Antibody Fv variants against a predicted GNAT family N-acyltransferase

Target, a predicted GNAT family N-acyltransferase from Chitinophagaceae: MAIQIIDYGSEAYMQMLQLRHQILRKPLGLELSKRDTVEDESDILIGCFESDKIMGCCMLKKMDAGSMRLRQMAVHSGLQGKGVGRALVGFAETIALDFGYGHMILHARNSAVGFYQKLGYQVFGEPFTEVSLPHRLMEKRLERLL

Starting Fv (chains numbered sequentially, with H: for heavy, L: for light and no prefix for the target): VH: QVQLQESGPGLVKPSETLSLTCTVSGFSVSGNIWHWVRQAPGKGLEWLGVIVLPGITFYNTPFTSRLTISVDTSKNQFSLKLSSVTAADTAVYYCARGEGFTIKHWGQGTLVTVSS VL: EIVLTQSPDFQSVTPKEKVTITCRASQSVKKKLHWYQQKPDQSPKLLIKHASELISGIPSRFSGSGSGTDFTLTINSLEAEDAATYYCQQSNRVPFTFGQGTKLEIK

Backbone model:
């Protein structure tokens, strides 16, 4: 299992698009758009691979005030609960620190709040709706390990 | 048993739009990766583009303004439109299915001639 | 975009000889390089994927090697039916690209 930054427009990026569609859009009857792919170019793209096949992904969007937003977390359905999500978040937090960002923010579906809480994230703000599903804002202060 | 068959006019006039359809059997057009590749007479293979998901395509650089690749799930087909053609667009056009991102299953190809 | 340069462009060969065709990429394609055979008036046929994985049904006299930027297709003991044009193709990054081709003829 290898976790790495994905180059925009690579074969790995196209696998990422297929995984995001399968996990995040298809169950809701939605699709990714060309606009989504254009917006991806400015984000840090992260994938977890086994034998050149994508097993999970996420993305980091740079925000104001030293914050990064973790987004588009998707793990292959047959691998959920096997630590892929935890490994992706850990890698993303390391990347954020390497870029000088000490604060991570994400929008968690209610069903994923427990997962992020186990990783040290705390809920803040008010509940909100995104893509017609209830969500919570979550955050974590990132610290370098000594 | 995978079969891919290109169809469309064999003759297209300059400045018009070249339009081809690939009919797919043995696989659903949904959930697969589809390519178009061409080969001018006596020349090498030229990758035109791929459709990865409905509405999400990647095209070879010279064709970004002229090429449209799309799918029709109701007919189990995918298509190519190439606008503003010239004699330089005369070629055998292949549709193809990716196995992953390796191009494995090829149609037989159809010659399209651009001539007055 | 990634340019693939094959060598030689053309080779006339005697049956039973060993033939080597090279493909050089302008930047790393890792192992995402594939080899195709095309006989006159036929569609291309995938021989080898991911640099060295022989496709089921392809004779064992074909082999591939390399990674990164330098790749080789080898035909051990050439047979008459191997007269064809051979292409390398990369799928590491769009736009996908083909080499210019290598034509093999039998003496």
């Amino acid at each position: 299992m290898a976790i790495q930054i994905i180059d925009y427009g690579s074969e790995a990026y196209m696998q990422m698009l297929q995984l995001r569609h399968q996990i995040l859009r298809k169950p809701l009857g939605l699709e990714l758009s060309k606009r989504d792919t254009v917006e991806d170019e400015s984000d840090i793209l992260i994938g977890c691979f086994e034998s050149d096949k994508i097993m999970g992904c996420c993305m980091l969007k740079k925000m104001d005030a030293g914050s990064m937003r973790l987004r588009q977390m998707a793990v292959h359905s047959g691998l959920q609960g096997k630590g892929v999500g935890r490994a992706l978040v850990g890698f993303a937090e390391t990347i954020a620190l390497d870029f000088g960002y000490g604060h991570m923010i994400l929008h968690a579906r209610n069903s994923a709040v427990g997962f992020y809480q186990k990783l040290g994230y705390q809920v803040f703000g008010e509940p909100f709706t995104e893509v017609s599903l209830p969500h919570r804002l979550m955050e974590k202060r990132l610290e370098r390990l000594l | 048993q995978v079969q891919l068959q290109e169809s469309g006019p064999g003759l297209v006039k300059p400045s018009e739009t070249l339009s081809l359809t690939c009919t797919v059997s043995g696989f659903s057009v949904s959930g697969n990766i589809w390519h178009w590749v061409r080969q001018a007479p006596g020349k090498g293979l030229e990758w035109l583009g791929v459709i990865v998901l409905p509405g999400i395509t990647f095209y070879n650089t010279p064709f970004t303004s002229r090429l449209t690749i799309s799918v029709d799930t109701s007919k189990n087909q995918f298509s190519l439109k190439l606008s503003s053609v010239t004699a330089a667009d005369t070629a055998v056009y292949y549709c193809a299915r990716g196995e992953g991102f390796t191009i494995k299953h090829w149609g037989q190809g159809t010659l399209v001639t651009v001539s007055s | 975009e990634i340019v693939l340069t094959q060598s030689p462009d053309f080779q006339s060969v005697t049956p039973k000889e060993k033939v080597t065709i090279t493909c050089r990429a302008s930047q790393s394609v890792k192992k995402k390089l594939h080899w195709y055979q095309q006989k006159p008036d036929q569609s291309p046929k995938l021989l080898i994927k991911h640099a060295s994985e022989l496709i089921s049904g392809i004779p064992s006299r074909f082999s591939g090697s390399g990674s990164g930027t330098d790749f080789t297709l080898t035909i051990n003991s050439l047979e008459a039916e191997d007269a064809a044009t051979y292409y390398c193709q990369q799928s590491n990054r769009v736009p996908f690209t083909f080499g210019q081709g290598t034509k093999l003829e039998i003496k």

All structures and changes in binding were predicted, and none was measured.

1. The first trial made H:Phe58→Leu in CDR-H2, where the ring had rested on target Met14 and Leu17. Predicted affinity fell sharply relative to the starting design, which remained the template (the best design so far). The variant could not be placed reliably on the target. Leucine was probably too small to cover this hydrophobic patch.

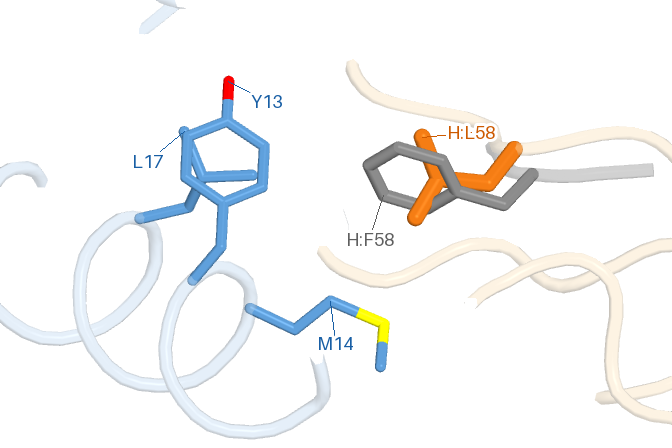
H:Phe58→Leu, with the old side chain in gray, the new one in orange and target Tyr13, Met14 and Leu17 in blue. Dashes in these pictures mark polar contacts in a single prediction; the description keeps to bonds found in a majority of the models.

2. H:Pro54→Phe + H:Gly55→Glu changed two CDR-H2 residues, the proline having grazed Glu31 and Leu32, and the glycine Lys34. According to the prediction, the variant bound far worse than the template. H:Phe54 met Glu31 and H:Glu55 met Ser33 and Lys34, but H:Val52 lost its packing against Gln18, as did L:Phe96 against Met14. Replacing both proline and glycine may have distorted the loop.

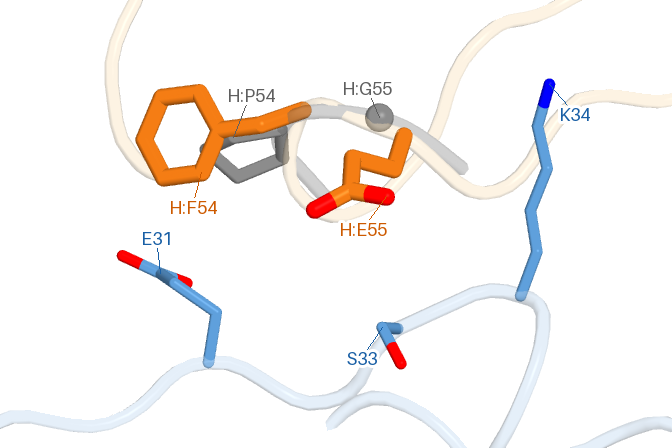
H:Pro54→Phe + H:Gly55→Glu with target Glu31, Ser33 and Lys34.

3. H:Gly55→Val + L:Phe96→His replaced the glycine near Lys34 and a CDR-L3 ring that lay against Met14. The variant was predicted to be a much weaker binder than the template. No dependable complex emerged, leaving the cause open. A β-branched residue may have strained the loop, or polar histidine may have suited the methionine poorly.

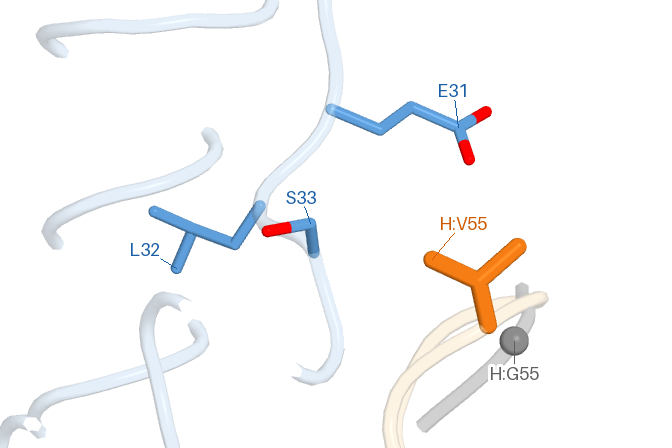
H:Gly55→Val with target Glu31, Leu32 and Ser33.

4. H:Phe101→Gln + L:Lys30→Arg altered a CDR-H3 ring that covered Glu11, Met14 and Gln15, and a CDR-L1 lysine that just reached Gln4. Introducing the pair raised predicted binding, and the variant became the template. The Fv shifted, with H:Gln101 contacting Ala12 and making a backbone hydrogen bond to Glu11, and L:Arg30 forming a salt bridge with Asp7. H:Ile33 and H:Val50 reached Met14, and H:Asn32 bonded to Gln18. These gains apparently outweighed losses that included the salt bridge from L:Lys32 to Glu11.

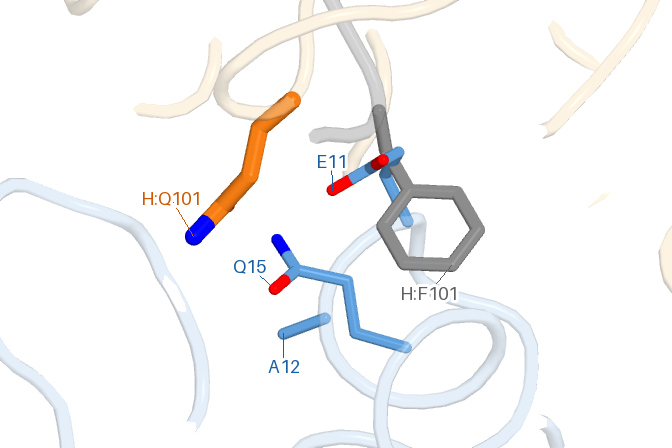
H:Phe101→Gln with target Glu11, Ala12 and Gln15, the old binder superimposed on the new pose.

5. H:Ile56→Leu + L:Asn92→Leu changed a CDR-H2 residue seated on Leu32, Ser33 and Thr37, and a CDR-L3 residue that skimmed Asp7 through Ser10. When the binder took on both, the computed result was essentially no change in binding, and the template was kept. H:Leu56 touched Leu17 and Thr37, and L:Leu92 touched Asp7. Losses elsewhere, including a backbone bond between L:Ser91 and Glu11, may have offset the new packing.

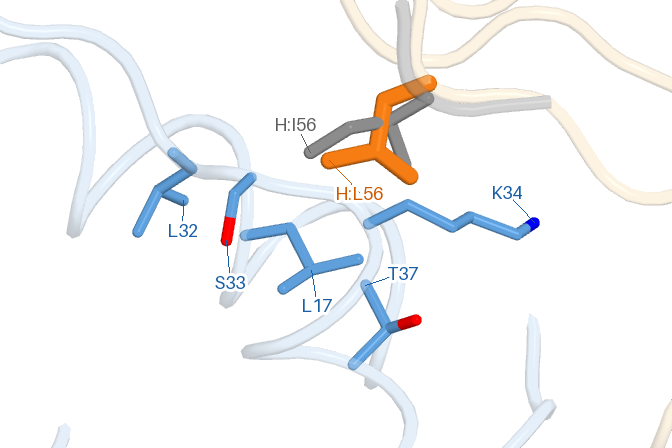
H:Ile56→Leu with target Leu17, Leu32, Ser33, Lys34 and Thr37.

6. H:Leu53→Phe + L:Asn92→Tyr put rings in place of a CDR-H2 leucine touching Leu17, Gln18 and His21, and the asparagine near Asp7. Predicted affinity fell relative to the template. H:Phe53 added Leu32 to its contacts and L:Tyr92 reached Asp7, but H:Val52 lost Leu17 and H:Ile56 lost Leu32. The phenylalanine may have crowded its neighbours, although the tyrosine could also have been responsible.

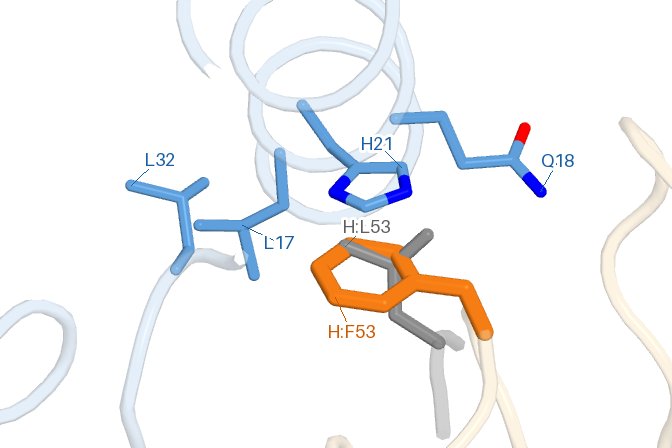
H:Leu53→Phe with target Leu17, Gln18, His21 and Leu32.

7. H:Ile33→Phe + L:Phe96→Arg replaced a CDR-H1 residue lying on Met14 and Gln18, and the ring over Ser10, Glu11 and Met14. In the prediction, this variant bound far worse than the template. H:Phe33 spread onto Glu11 and Gln15, while L:Arg96 traded the ring's packing for a salt bridge with Glu11. H:Gln101 lost its bond to Glu11, and L:Lys49 its salt bridge with Asp52. Added bulk or charge around Met14 probably disturbed the fit.

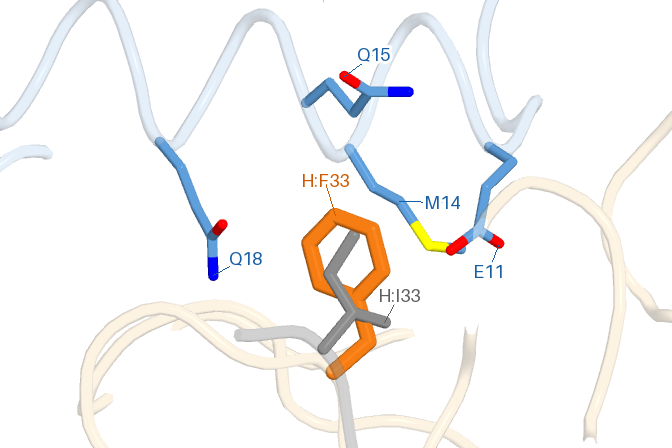
H:Ile33→Phe with target Glu11, Met14, Gln15 and Gln18.

8. H:Ile56→Leu + L:Arg30→Lys changed the isoleucine on Leu32, Ser33 and Thr37, and the arginine paired with Asp7. The variant was much like the template in modelled binding and was not adopted. H:Leu56 lay against Leu17 and Ser33, and both L:Lys30 and L:Lys32 paired with Asp7. Either positive side chain appeared to serve at L:30.

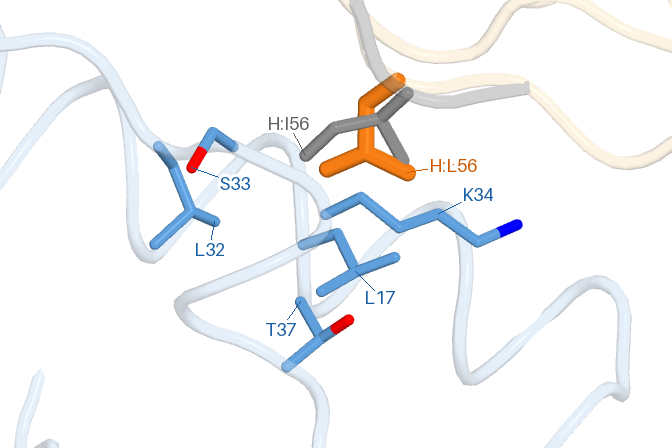
H:Ile56→Leu beside target Leu17, Leu32, Ser33, Lys34 and Thr37.

9. H:Ile56→Leu + H:Phe58→Trp combined the same isoleucine substitution with enlargement of the ring on Tyr13, Met14 and Leu17. Introducing them left predicted binding about level, and the template stood. H:Trp58 kept the ring's contacts and added Lys34, while H:Leu56 gained Leu17 as H:Val52 and H:Leu53 lost it. The packing seemed to have been merely redistributed.

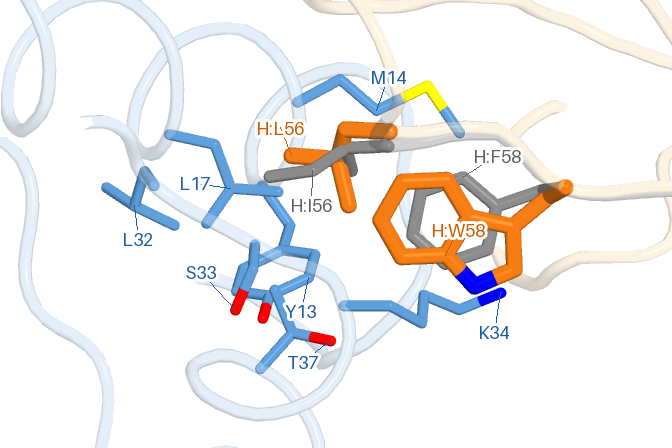
H:Ile56→Leu + H:Phe58→Trp with target residues including Tyr13, Met14, Leu17 and Lys34.

10. H:Asn32→Ser + H:Val50→Trp changed a CDR-H1 residue with a backbone hydrogen bond to Gln18 and a CDR-H2 valine against Met14. When the binder took on the pair, the result was a large predicted loss of binding. Modelling gave no trustworthy placement. Tryptophan plausibly overfilled the space beside Met14, though the serine's part was not tested separately.

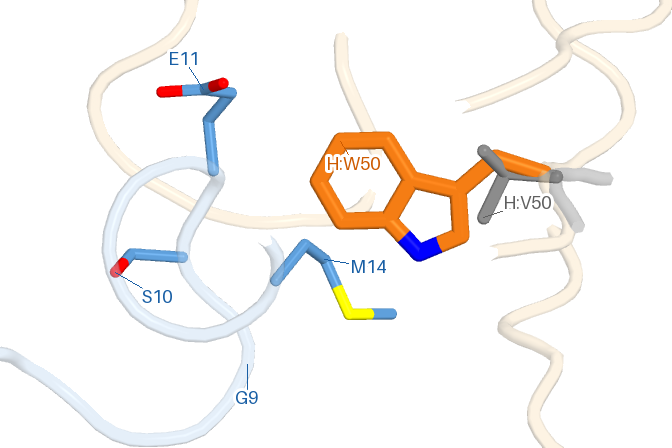
H:Val50→Trp with target Gly9, Ser10, Glu11 and Met14.

11. L:Glu53→Thr removed a CDR-L2 negative charge that sat close to the target's equally negative Asp52. Predicted affinity stayed about level, and the template was retained. The threonine made no lasting contact with the target. Any repulsion had probably been mild, perhaps because water screened it.

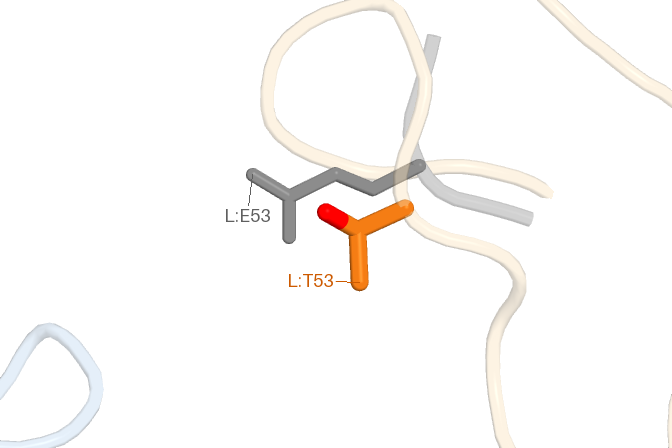
L:Glu53→Thr, with no target residue near enough to be drawn.

12. H:Gly55→Asn + L:Arg30→Lys replaced the glycine that brushed Lys34 and the arginine bridged to Asp7. According to the prediction, the variant bound better than the template, and it took over that role. H:Asn55 hydrogen-bonded to the Leu32 backbone, and L:Lys30 and L:Lys32 both paired with Asp7. The lysine had brought no evident gain in trial 8, so the asparagine was the likelier contributor, though it was not tested alone.

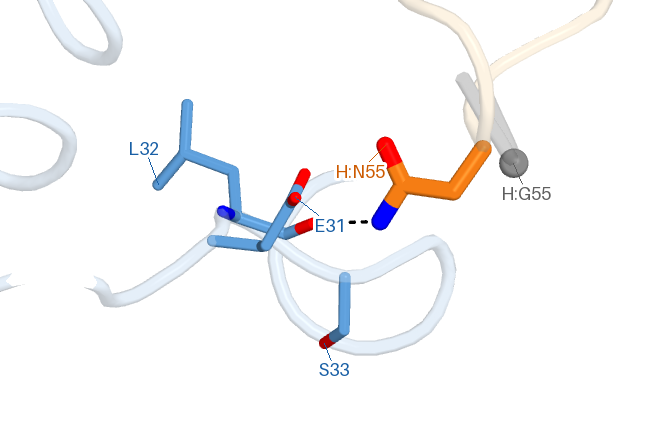
H:Gly55→Asn with target Glu31, Leu32 and Ser33.

13. H:Gly31→Ala + H:Leu53→Ser altered a CDR-H1 glycine in faint contact with Gln18 and the leucine on Gln18 and His21. The variant was a comparable binder to the template by computation and was not carried forward. H:Ala31 made a backbone hydrogen bond to Gln18 as H:Val52 lost one. H:Ser53 hardly reached His21, but H:Pro54 settled against that histidine, which may have compensated.

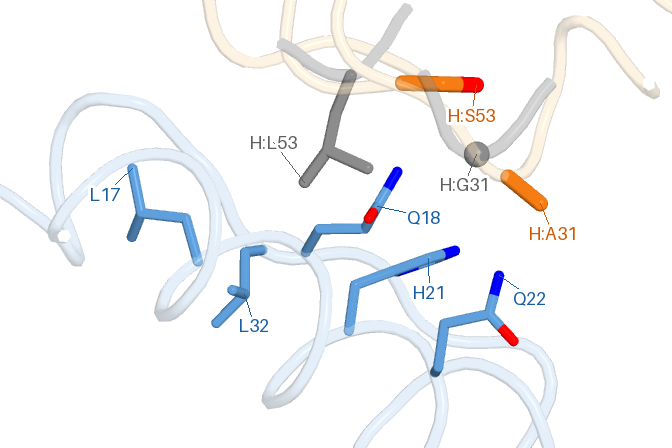
H:Gly31→Ala + H:Leu53→Ser with target Leu17, Gln18, His21, Gln22 and Leu32.

14. H:Asn55→Leu + L:Lys32→Tyr replaced the asparagine bonded to the target's Leu32 backbone and a lysine paired with Asp7. Introducing both left predicted binding intact, and the template stayed. H:Leu55 lay against Glu31 and Ser33, L:Tyr32 only grazed Gln4, and CDR-H2 gained packing against Met14 and Leu17. Neither lost polar contact seemed essential, perhaps because packing stood in for them.

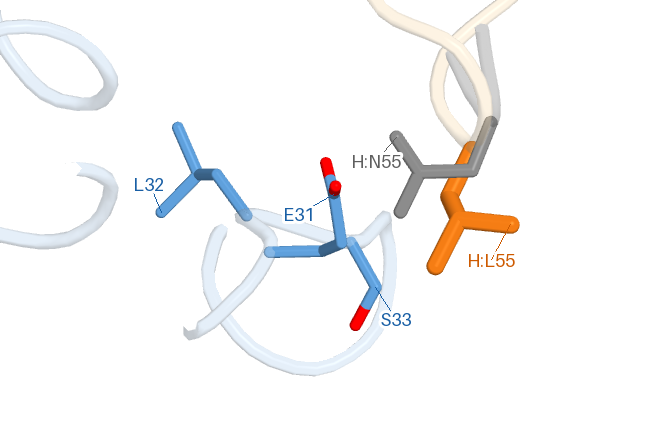
H:Asn55→Leu with target Glu31, Leu32 and Ser33.

15. H:Phe58→Tyr added a hydroxyl to the ring, which in this template rested on Leu17. When the binder took it on, the modelled result was no real change in binding, so phenylalanine was kept. H:Tyr58 leaned on Met14 instead. Together with trials 1 and 9, this suggested that having an aromatic ring mattered more than which one.

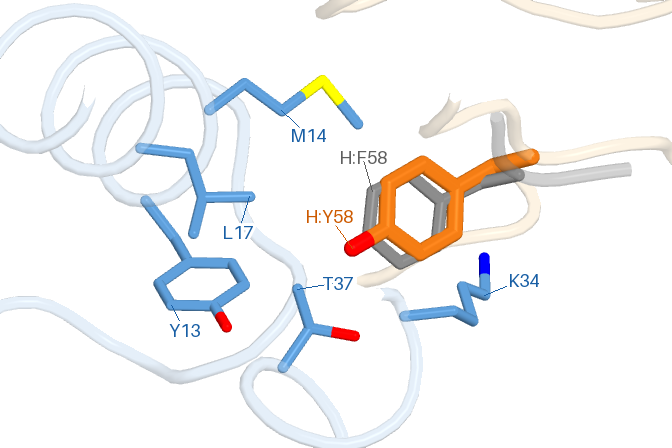
H:Phe58→Tyr with target Tyr13, Met14, Leu17, Lys34 and Thr37.

16. H:Gly98→Ser added a side chain at a CDR-H3 position that had made no consistent contact with the target. Predicted affinity rose sharply, and the variant became the template. H:Ser98 hydrogen-bonded to Glu11, while H:Gln101 gave up its backbone bond to Glu11, packed against Asp52 and bonded to that residue's backbone. The small hydroxyl probably gave the glutamate a partner without crowding it.

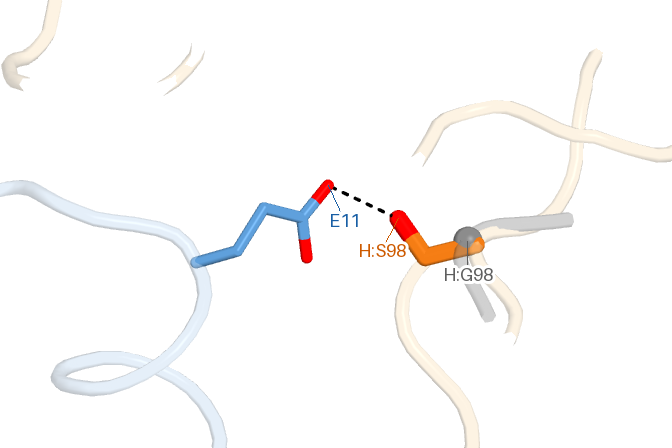
H:Gly98→Ser with target Glu11.

The best design overall carried H:Gly55→Asn + H:Gly98→Ser + H:Phe101→Gln, with L:30 back at its original lysine, and was predicted to bind far better than the start.

Final sequence: VH: QVQLQESGPGLVKPSETLSLTCTVSGFSVSGNIWHWVRQAPGKGLEWLGVIVLPNITFYNTPFTSRLTISVDTSKNQFSLKLSSVTAADTAVYYCARSEGQTIKHWGQGTLVTVSS VL: EIVLTQSPDFQSVTPKEKVTITCRASQSVKKKLHWYQQKPDQSPKLLIKHASELISGIPSRFSGSGSGTDFTLTINSLEAEDAATYYCQQSNRVPFTFGQGTKLEIK

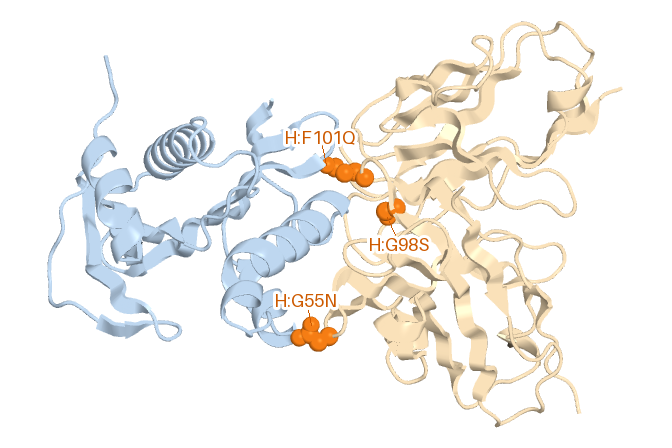
The final complex, with the target in pale blue, the binder in pale orange and side chains that differ from the start as orange spheres.

The predictions favored a snug hydrophobic surface over target Met14 and Leu17, formed by aliphatic H:Ile33, H:Val50 and H:Val52 and by rings at H:58 and L:96. Phenylalanine, tyrosine and tryptophan all served at H:58. Around this core they favored polar partners for the target's acidic residues, most clearly a small hydrogen-bond donor at H:98 for Glu11. The better designs also had glutamine at H:101 near Glu11 and Asp52, and lysine or arginine at L:30 for Asp7. Along the Glu31 to Ser33 loop, asparagine or leucine fitted at H:55, and isoleucine or leucine at H:56.

The clearest thing to avoid was losing the ring at H:58. The other warnings came from paired substitutions and were less certain: large aromatics at H:33, H:50, H:53 or H:54, glutamate or valine at H:55, tyrosine at L:92, and histidine or arginine at L:96. Overall, the predictions favored preserving the fit around Met14 and adding compact polar contacts beside it.